Mutating a minibinder against ThiS

The target is the thiamine biosynthesis protein ThiS from the Bacillus cereus group.

Target sequence: MKLFLTDHLLVRLGNEVKLEDNGTFFVDVNTYKDLKNELKKYPLYTELYQEDGKLKNKYFLVLNNEVIEEEHIEKIQFNSDMELTVLLQFAGG

Starting binder sequence: SPAAFRAFRDPKGNRRYIYAIVDGDGFVVTHYVRANGRSTTTYYEVDTEAEARALVDRLEAEALAQ

Predicted complex (target, then binder):
Amino acid sequence: MKLFLTDHLLVRLGNEVKLEDNGTFFVDVNTYKDLKNELKKYPLYTELYQEDGKLKNKYFLVLNNEVIEEEHIEKIQFNSDMELTVLLQFAGG
Amino acid sequence: SPAAFRAFRDPKGNRRYIYAIVDGDGFVVTHYVRANGRSTTTYYEVDTEAEARALVDRLEAEALAQ
Repeated sequence: MKLFLTDHLLVRLGNEVKLEDNGTFFVDVNTYKDLKNELKKYPLYTELYQEDGKLKNKYFLVLNNEVIEEEHIEKIQFNSDMELTVLLQFAGG
Repeated sequence: SPAAFRAFRDPKGNRRYIYAIVDGDGFVVTHYVRANGRSTTTYYEVDTEAEARALVDRLEAEALAQ
């Protein structure tokens, strides 16, 4: 699957991560659970997730250009063409 | 969840997200563009959901008409 991050989240991956031409990060995982476990290698995880592993309320998920809730994405089997985007839903709050 | 959401590639292939979120008593419309490895984000403040939805539609139409 491919992960698309806006610039302020991209810095949380560090400089060693190889990005594709449009700024996507390929992650070789089949489930959302395994994606979260992989992201624990980076400061990005603590920016996105609470201690209980739930997505922070200030973010929302977009899977293949559609808004999706965590409950639903947890049941999806990823393939290499799927793209997940994380966007900020609270502006100045 | 946002009150309105658009995700598409414009005719030049640039990635765009246009969406409306509640901000206090009003709304903020966010327009994100990723082009040539660089990102630009523009924020618009509007008073009502109807205005926010109309602005999302207008920004999408303008981006697709390039």

All structures and binding effects described here are predicted by computation, and none has been measured.

1. Binder Y17, on strand 2, lies against target F4, T85 and L87 and hydrogen-bonds to T85, while E60, in the binder's helix, makes no lasting contact. What do Y17K and E60M do together? Predicted affinity decreases sharply, so the starting design remains the current lead. The mutant cannot be placed reliably on the target. Losing the aromatic ring is the likelier cause, though neither mutation is tested alone.

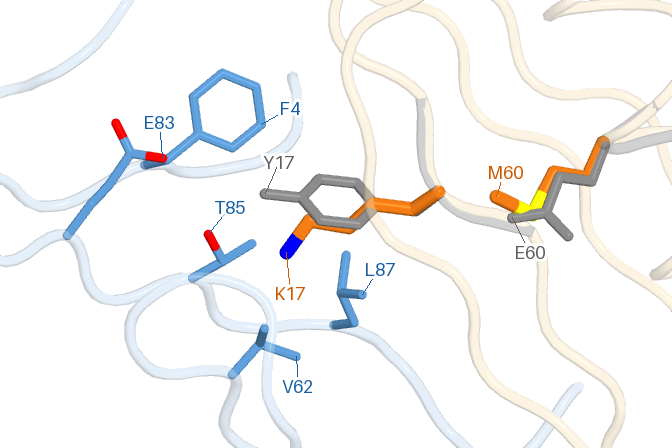
Y17K and E60M laid onto the earlier design's pose, with old side chains gray, new ones orange, and target F4, V62, E83, T85 and L87 blue. In every panel, a dashed line is a polar contact in that particular model; the text follows the consensus of the predictions, so the two can differ.

2. At the binder's N-terminus, S1 hydrogen-bonds to target E69, and on strand 2, I21 rests on target Q89 and A91. How does a mutant with S1G and I21V compare? It is superior by the score and becomes the current lead. G1 only grazes Q89, and V21 keeps Q89 but loses A91. These reduced contacts do not explain the gain, and this mutant alone cannot assign the credit.

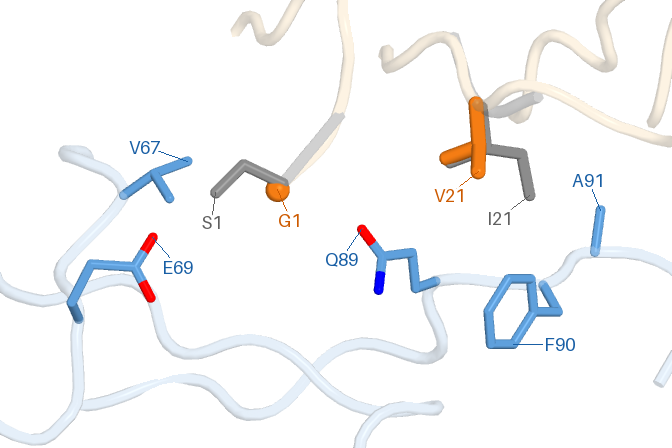
I21V and S1G, with target V67, E69, Q89, F90 and A91.

3. Binder R9, on strand 1, just brushes target N22. What follows from R9F? The predicted effect is strongly negative. F9 finds no stable partner and the binder shifts: its R15 and Y17 both leave target F4, and R15 hydrogen-bonds to target N65. The cost may come from this rearrangement more than from any contact of R9 itself.

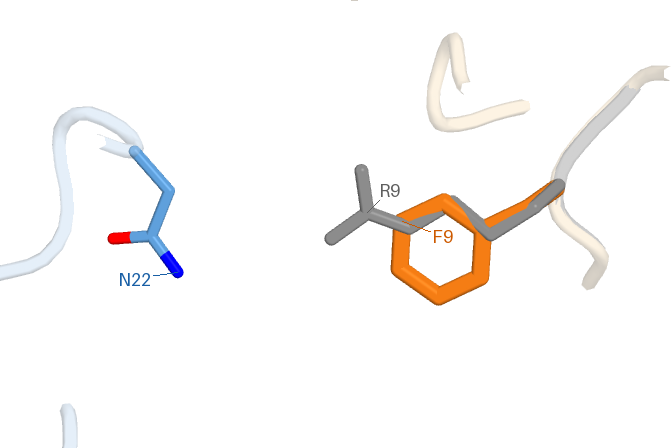
R9F, with target N22.

4. On strand 2, binder Y19 sits against target F60 and L87 and hydrogen-bonds to the backbone of L88. How does Y19K fare? This mutant is expected to be a much weaker binder. In a shifted pose, K19 keeps F60 and bonds to the target backbone at L88, F90 and G92, while binder R9 pairs with target E83 and binder Y43 meets G92. The added polar contacts apparently cannot replace a ring covering both F60 and L87.

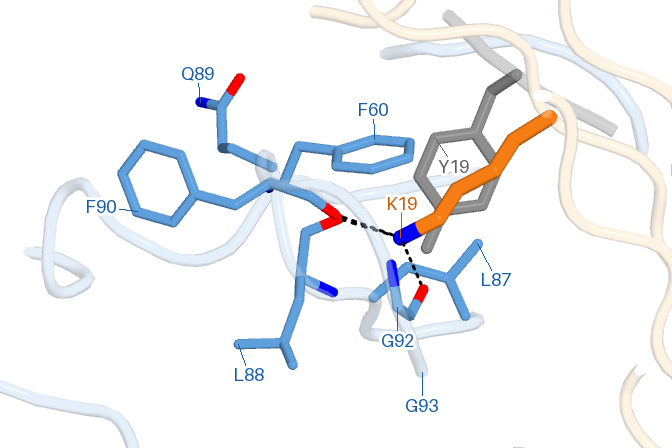
Y19K, with target F60, L87, L88, Q89, F90, G92 and G93.

5. Binder F5, on strand 1, nestles among target F60, V62, V67 and L87. What happens when F5Y adds a hydroxyl? The mutation is predicted to be severely damaging, and no dependable bound arrangement emerges. This hydrophobic patch probably offers the hydroxyl neither room nor a hydrogen-bond partner to make up for the water it must shed.

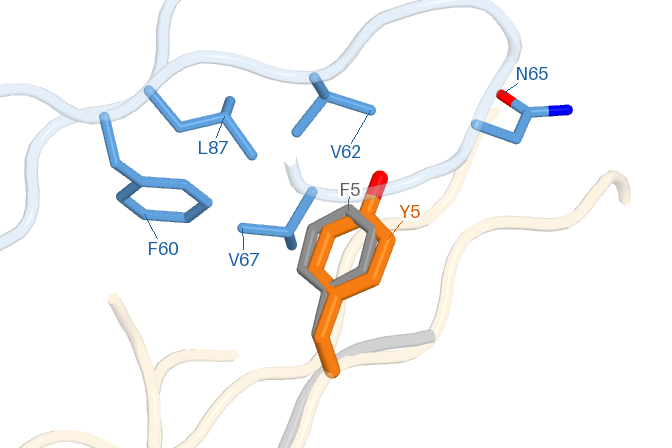
F5Y, with target F60, V62, N65, V67 and L87.

6. Binder V21 leans on target Q89. Which way does V21D move the prediction? Predicted affinity decreases. D21 touches target Q89 and F90, with hydrogen bonds to Q89 and the F90 backbone. Those bonds may not repay the cost of partly burying a charge, and aspartate also suits a strand less well than valine does.

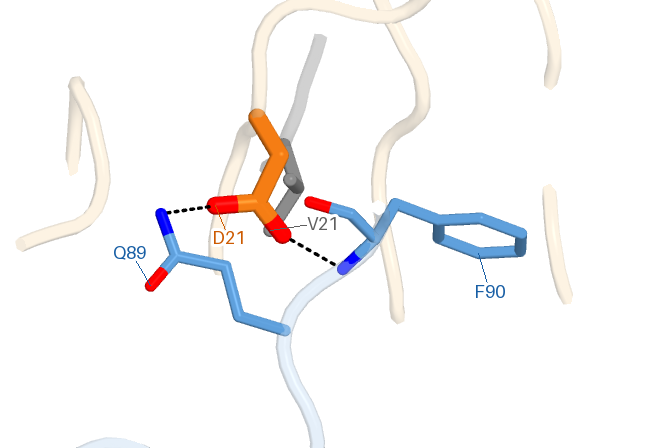
V21D, with target Q89 and F90.

7. Binder R34, on strand 3, lies on target F4 and forms a salt bridge with target D7, whereas binder Y43, on strand 4, has no regular partner. What is the result of R34E with Y43F? The mutant is inferior by the score. E34 retains F4 without the salt bridge, and F43 reaches target F90. An acid near D7 could be unfavorable at position 34, but the two mutations cannot be separated.

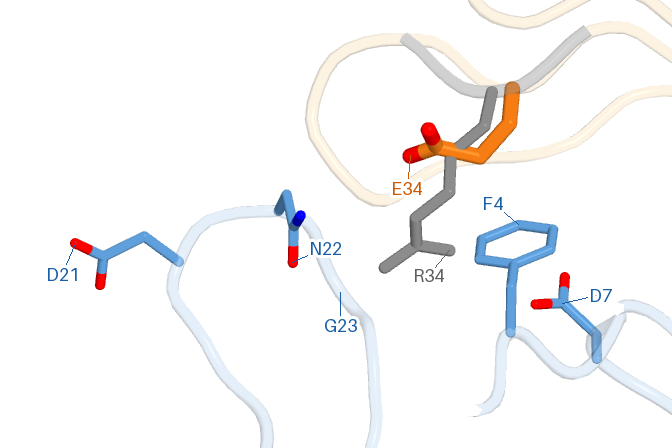
R34E, with target F4, D7, D21, N22 and G23.

8. Binder R15, on strand 2, both contacts target F4 and makes a salt bridge to target E83. What does R15M do? Predicted affinity decreases steeply. M15 merely skims target N65, binder Y17 loses F4, and binder F5 loses target L87, although binder R34 picks up E83. Arginine's long chain and charged tip seem to help hold the neighboring contacts in place.

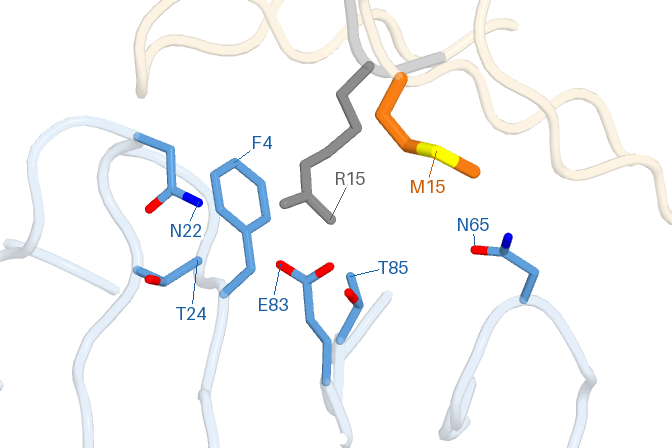
R15M, with target F4, N22, T24, N65, E83 and T85.

9. How does the current lead respond to R34V, which replaces the arginine touching target F4 and D7 with a small hydrophobic residue? The mutation is predicted to be tolerated, with little change, and is not kept. V34 still meets F4, which suggests that the salt bridge to D7 is dispensable.

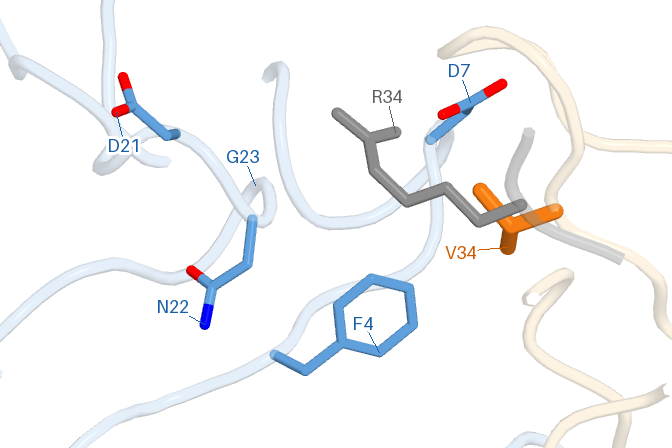
R34V, with target F4, D7, D21, N22 and G23.

10. Binder V21 contacts target Q89, and binder S39, on strand 4, hydrogen-bonds to target D7. What comes of combining V21T and S39N? A far weaker binder is expected. T21 stays against Q89 and adds a hydrogen bond to its backbone, while N39 still bonds to D7. The contacts do not account for the loss, and either mutation could be responsible.

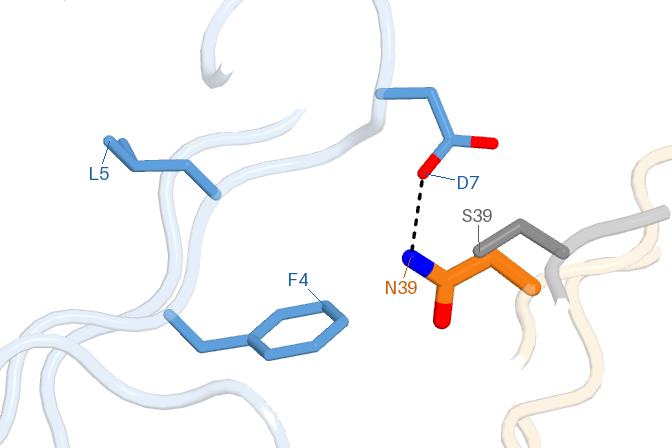
S39N, with target F4, L5 and D7.

11. Binder R15 and R34 both touch target F4, and they pair with target E83 and D7 respectively. What is the effect of R15H plus R34M? The predicted effect is negative and large. H15 keeps F4, M34 only grazes target L5, both salt bridges vanish, and binder Y32 comes off F4. Given mutants 8 and 9, losing R15 is the more plausible cause, though it is not isolated here.

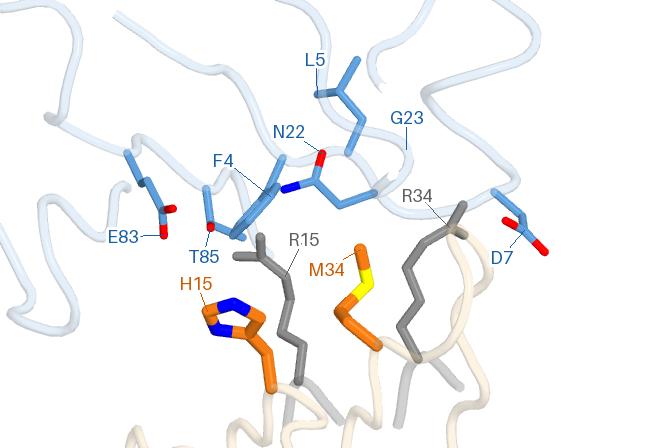
R15H and R34M, with target F4, L5, D7, N22, G23, E83 and T85.

12. With binder V21 on target Q89 and binder R34 on target F4 and D7, what do V21I and R34Y bring? By the score, the mutant is about level with the current lead, which stays. I21 touches target Q89 and F90, and Y34 lies against target F4 and G23. Both mutations could be neutral, or their effects could cancel.

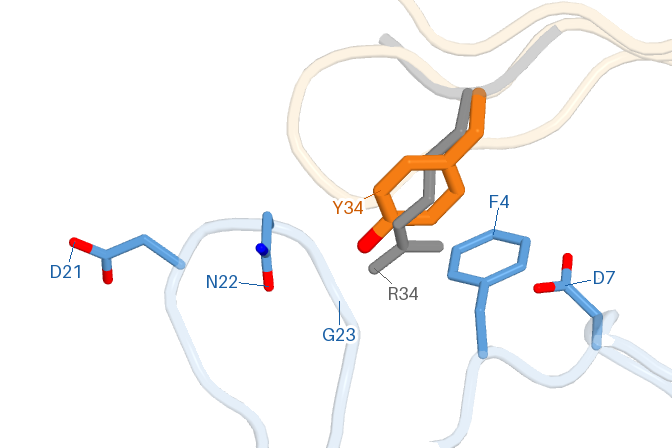
R34Y, with target F4, D7, D21, N22 and G23.

13. What about V21I alone, which lengthens the binder side chain resting on target Q89? It is predicted to be highly damaging. I21 again touches Q89 and F90, so its contacts do not explain the difference from mutant 12. Valine appears preferable while binder R34 is present, and R34Y may have offset the cost of isoleucine.

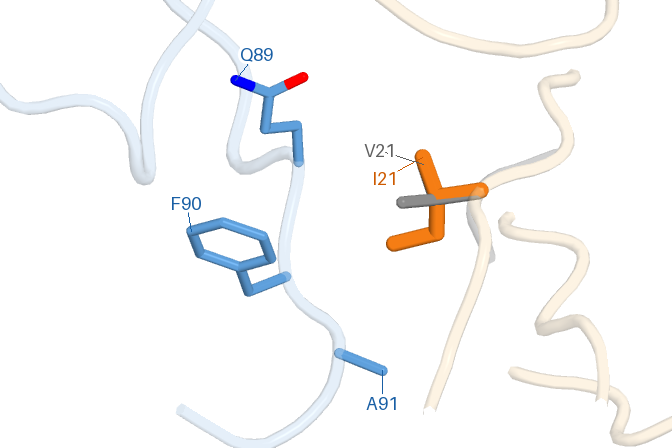
V21I, with target Q89, F90 and A91.

14. Neither binder V22, on strand 2, nor binder V33, on strand 3, is in consistent contact with the target. How do V22K and V33L affect the design? Predicted affinity increases, and both mutations pass into the current lead. K22 makes only glancing contact with target F90, and L33 has no steady partner. An indirect effect on the binder's sheet or surface charge is possible, but the contacts give no clear reason and neither mutation can be singled out.

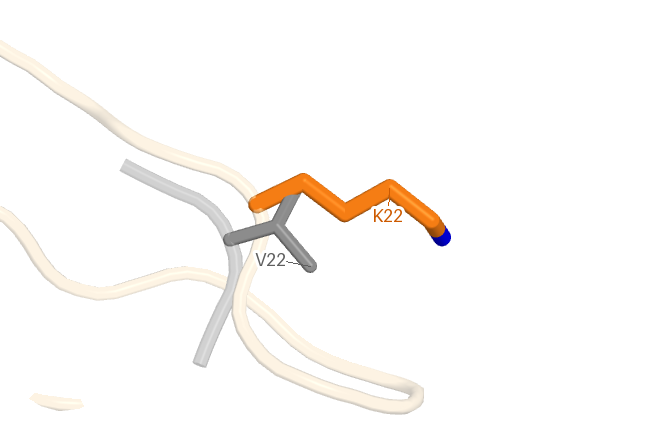
V22K, with no target residue near enough to be drawn.

15. In the current lead, binder R9 has no persistent target contact. What does R9F do in this setting? The predicted effect is about neutral, and the mutation is not adopted. F9 likewise stays clear of the target. The contrast with mutant 3 suggests that the earlier penalty depended on the surrounding sequence and the shifted pose.

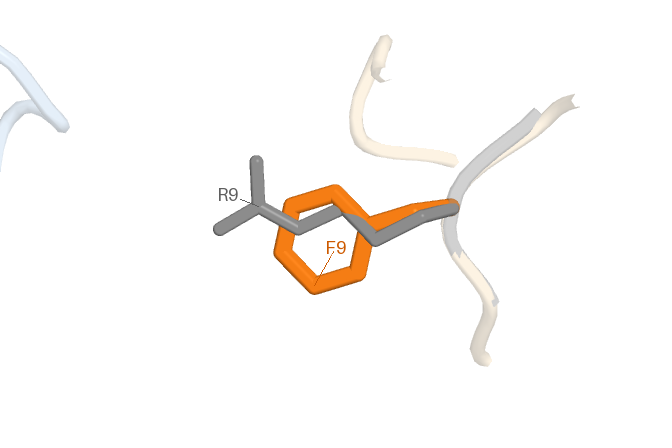
R9F, with no target residue within drawing range.

16. Binder S39 hydrogen-bonds to target D7. What happens with S39D? The mutation is predicted to be advantageous, and the mutant becomes the current lead. D39 presses against D7, with hydrogen bonds involving the backbone of each, and binder R34 gains a bond to the backbone of target L5. These gains probably outweigh the repulsion between the neighboring acids, which R34's positive charge may also soften.

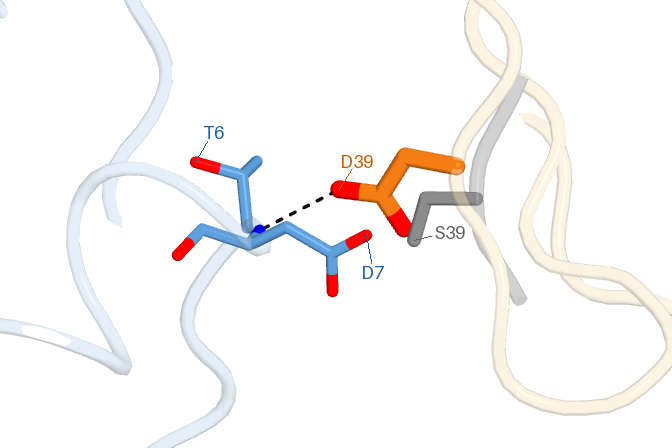
S39D, with target T6 and D7.

17. Binder G37, in a loop, lightly brushes target D7. Does G37E change anything? Predicted affinity is essentially unchanged, so the current lead keeps its glycine. E37 has the same marginal contact with D7, and its side chain probably remains mostly in solvent.

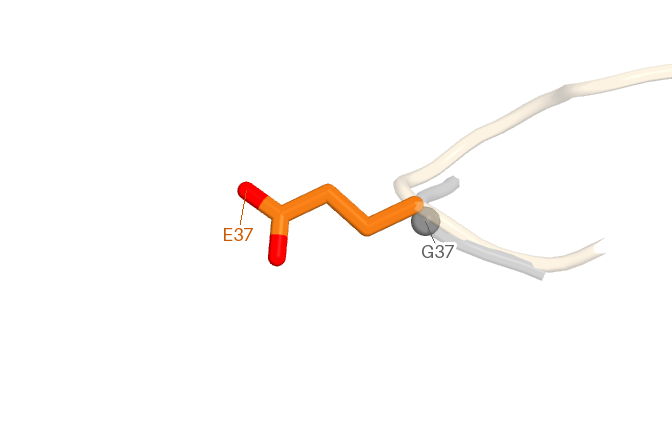
G37E, with no target residue close enough to be shown.

18. Binder F5 sits among target F60, V62, V67 and L87, and binder Y32, on strand 3, covers target F4 and T6. How does a mutant carrying F5K and Y32E do? It is far inferior by the score and has no trustworthy pose on the target. Placing charges where aromatic rings met largely nonpolar surfaces probably disrupts the interface, although each mutation's share is unknown.

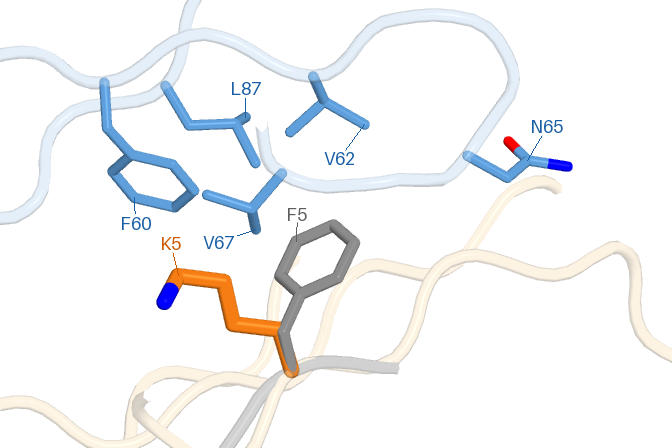
F5K laid onto the earlier design's pose, with target F60, V62, N65, V67 and L87.

The best design overall is mutant 16, which carries S1G, I21V, V22K, V33L and S39D. It is far superior to the starting design by the score, and its interface is predicted with confidence.

Final binder sequence: GPAAFRAFRDPKGNRRYIYAVKDGDGFVVTHYLRANGRDTTTYYEVDTEAEARALVDRLEAEALAQ

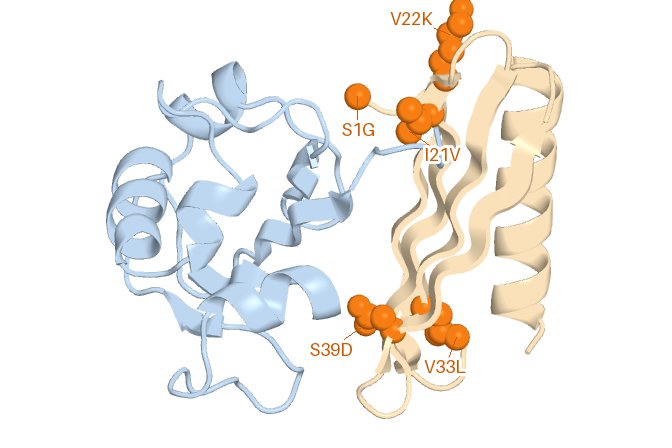
The whole final complex, with the target pale blue, the binder pale orange, and side chains that differ from the start as orange spheres.

Against this target, the predictions favor a sheet that presents aromatic side chains to the target's hydrophobic strands. Binder F5 covers target F60, V62, V67 and L87, with binder P2 alongside. Binder Y17 and Y19 share target L87 and add hydrogen bonds to target T85 and the L88 backbone respectively. Binder Y32 covers target F4 and T6, though it is never mutated alone. Arginine is favored at binder position 15, where it both touches target F4 and pairs with target E83.

Toward the edges, the predictions favor valine at binder position 21, against target Q89, and aspartate at position 39, where it makes backbone hydrogen bonds with target D7 despite their like charges. Binder position 34 is more permissive, accepting valine, or tyrosine together with V21I, each of which keeps contact with target F4. Binder K22 and L33 are favored as a pair, for reasons that remain unclear.

The changes to avoid, by these predictions, are charged replacements for the binder's central aromatic residues, even an added hydroxyl at position 5, the loss of R15, and aspartate or isoleucine as a lone change at position 21. Extra hydrogen bonds are a poor guide by themselves, since several mutants gain them and are still expected to bind more weakly.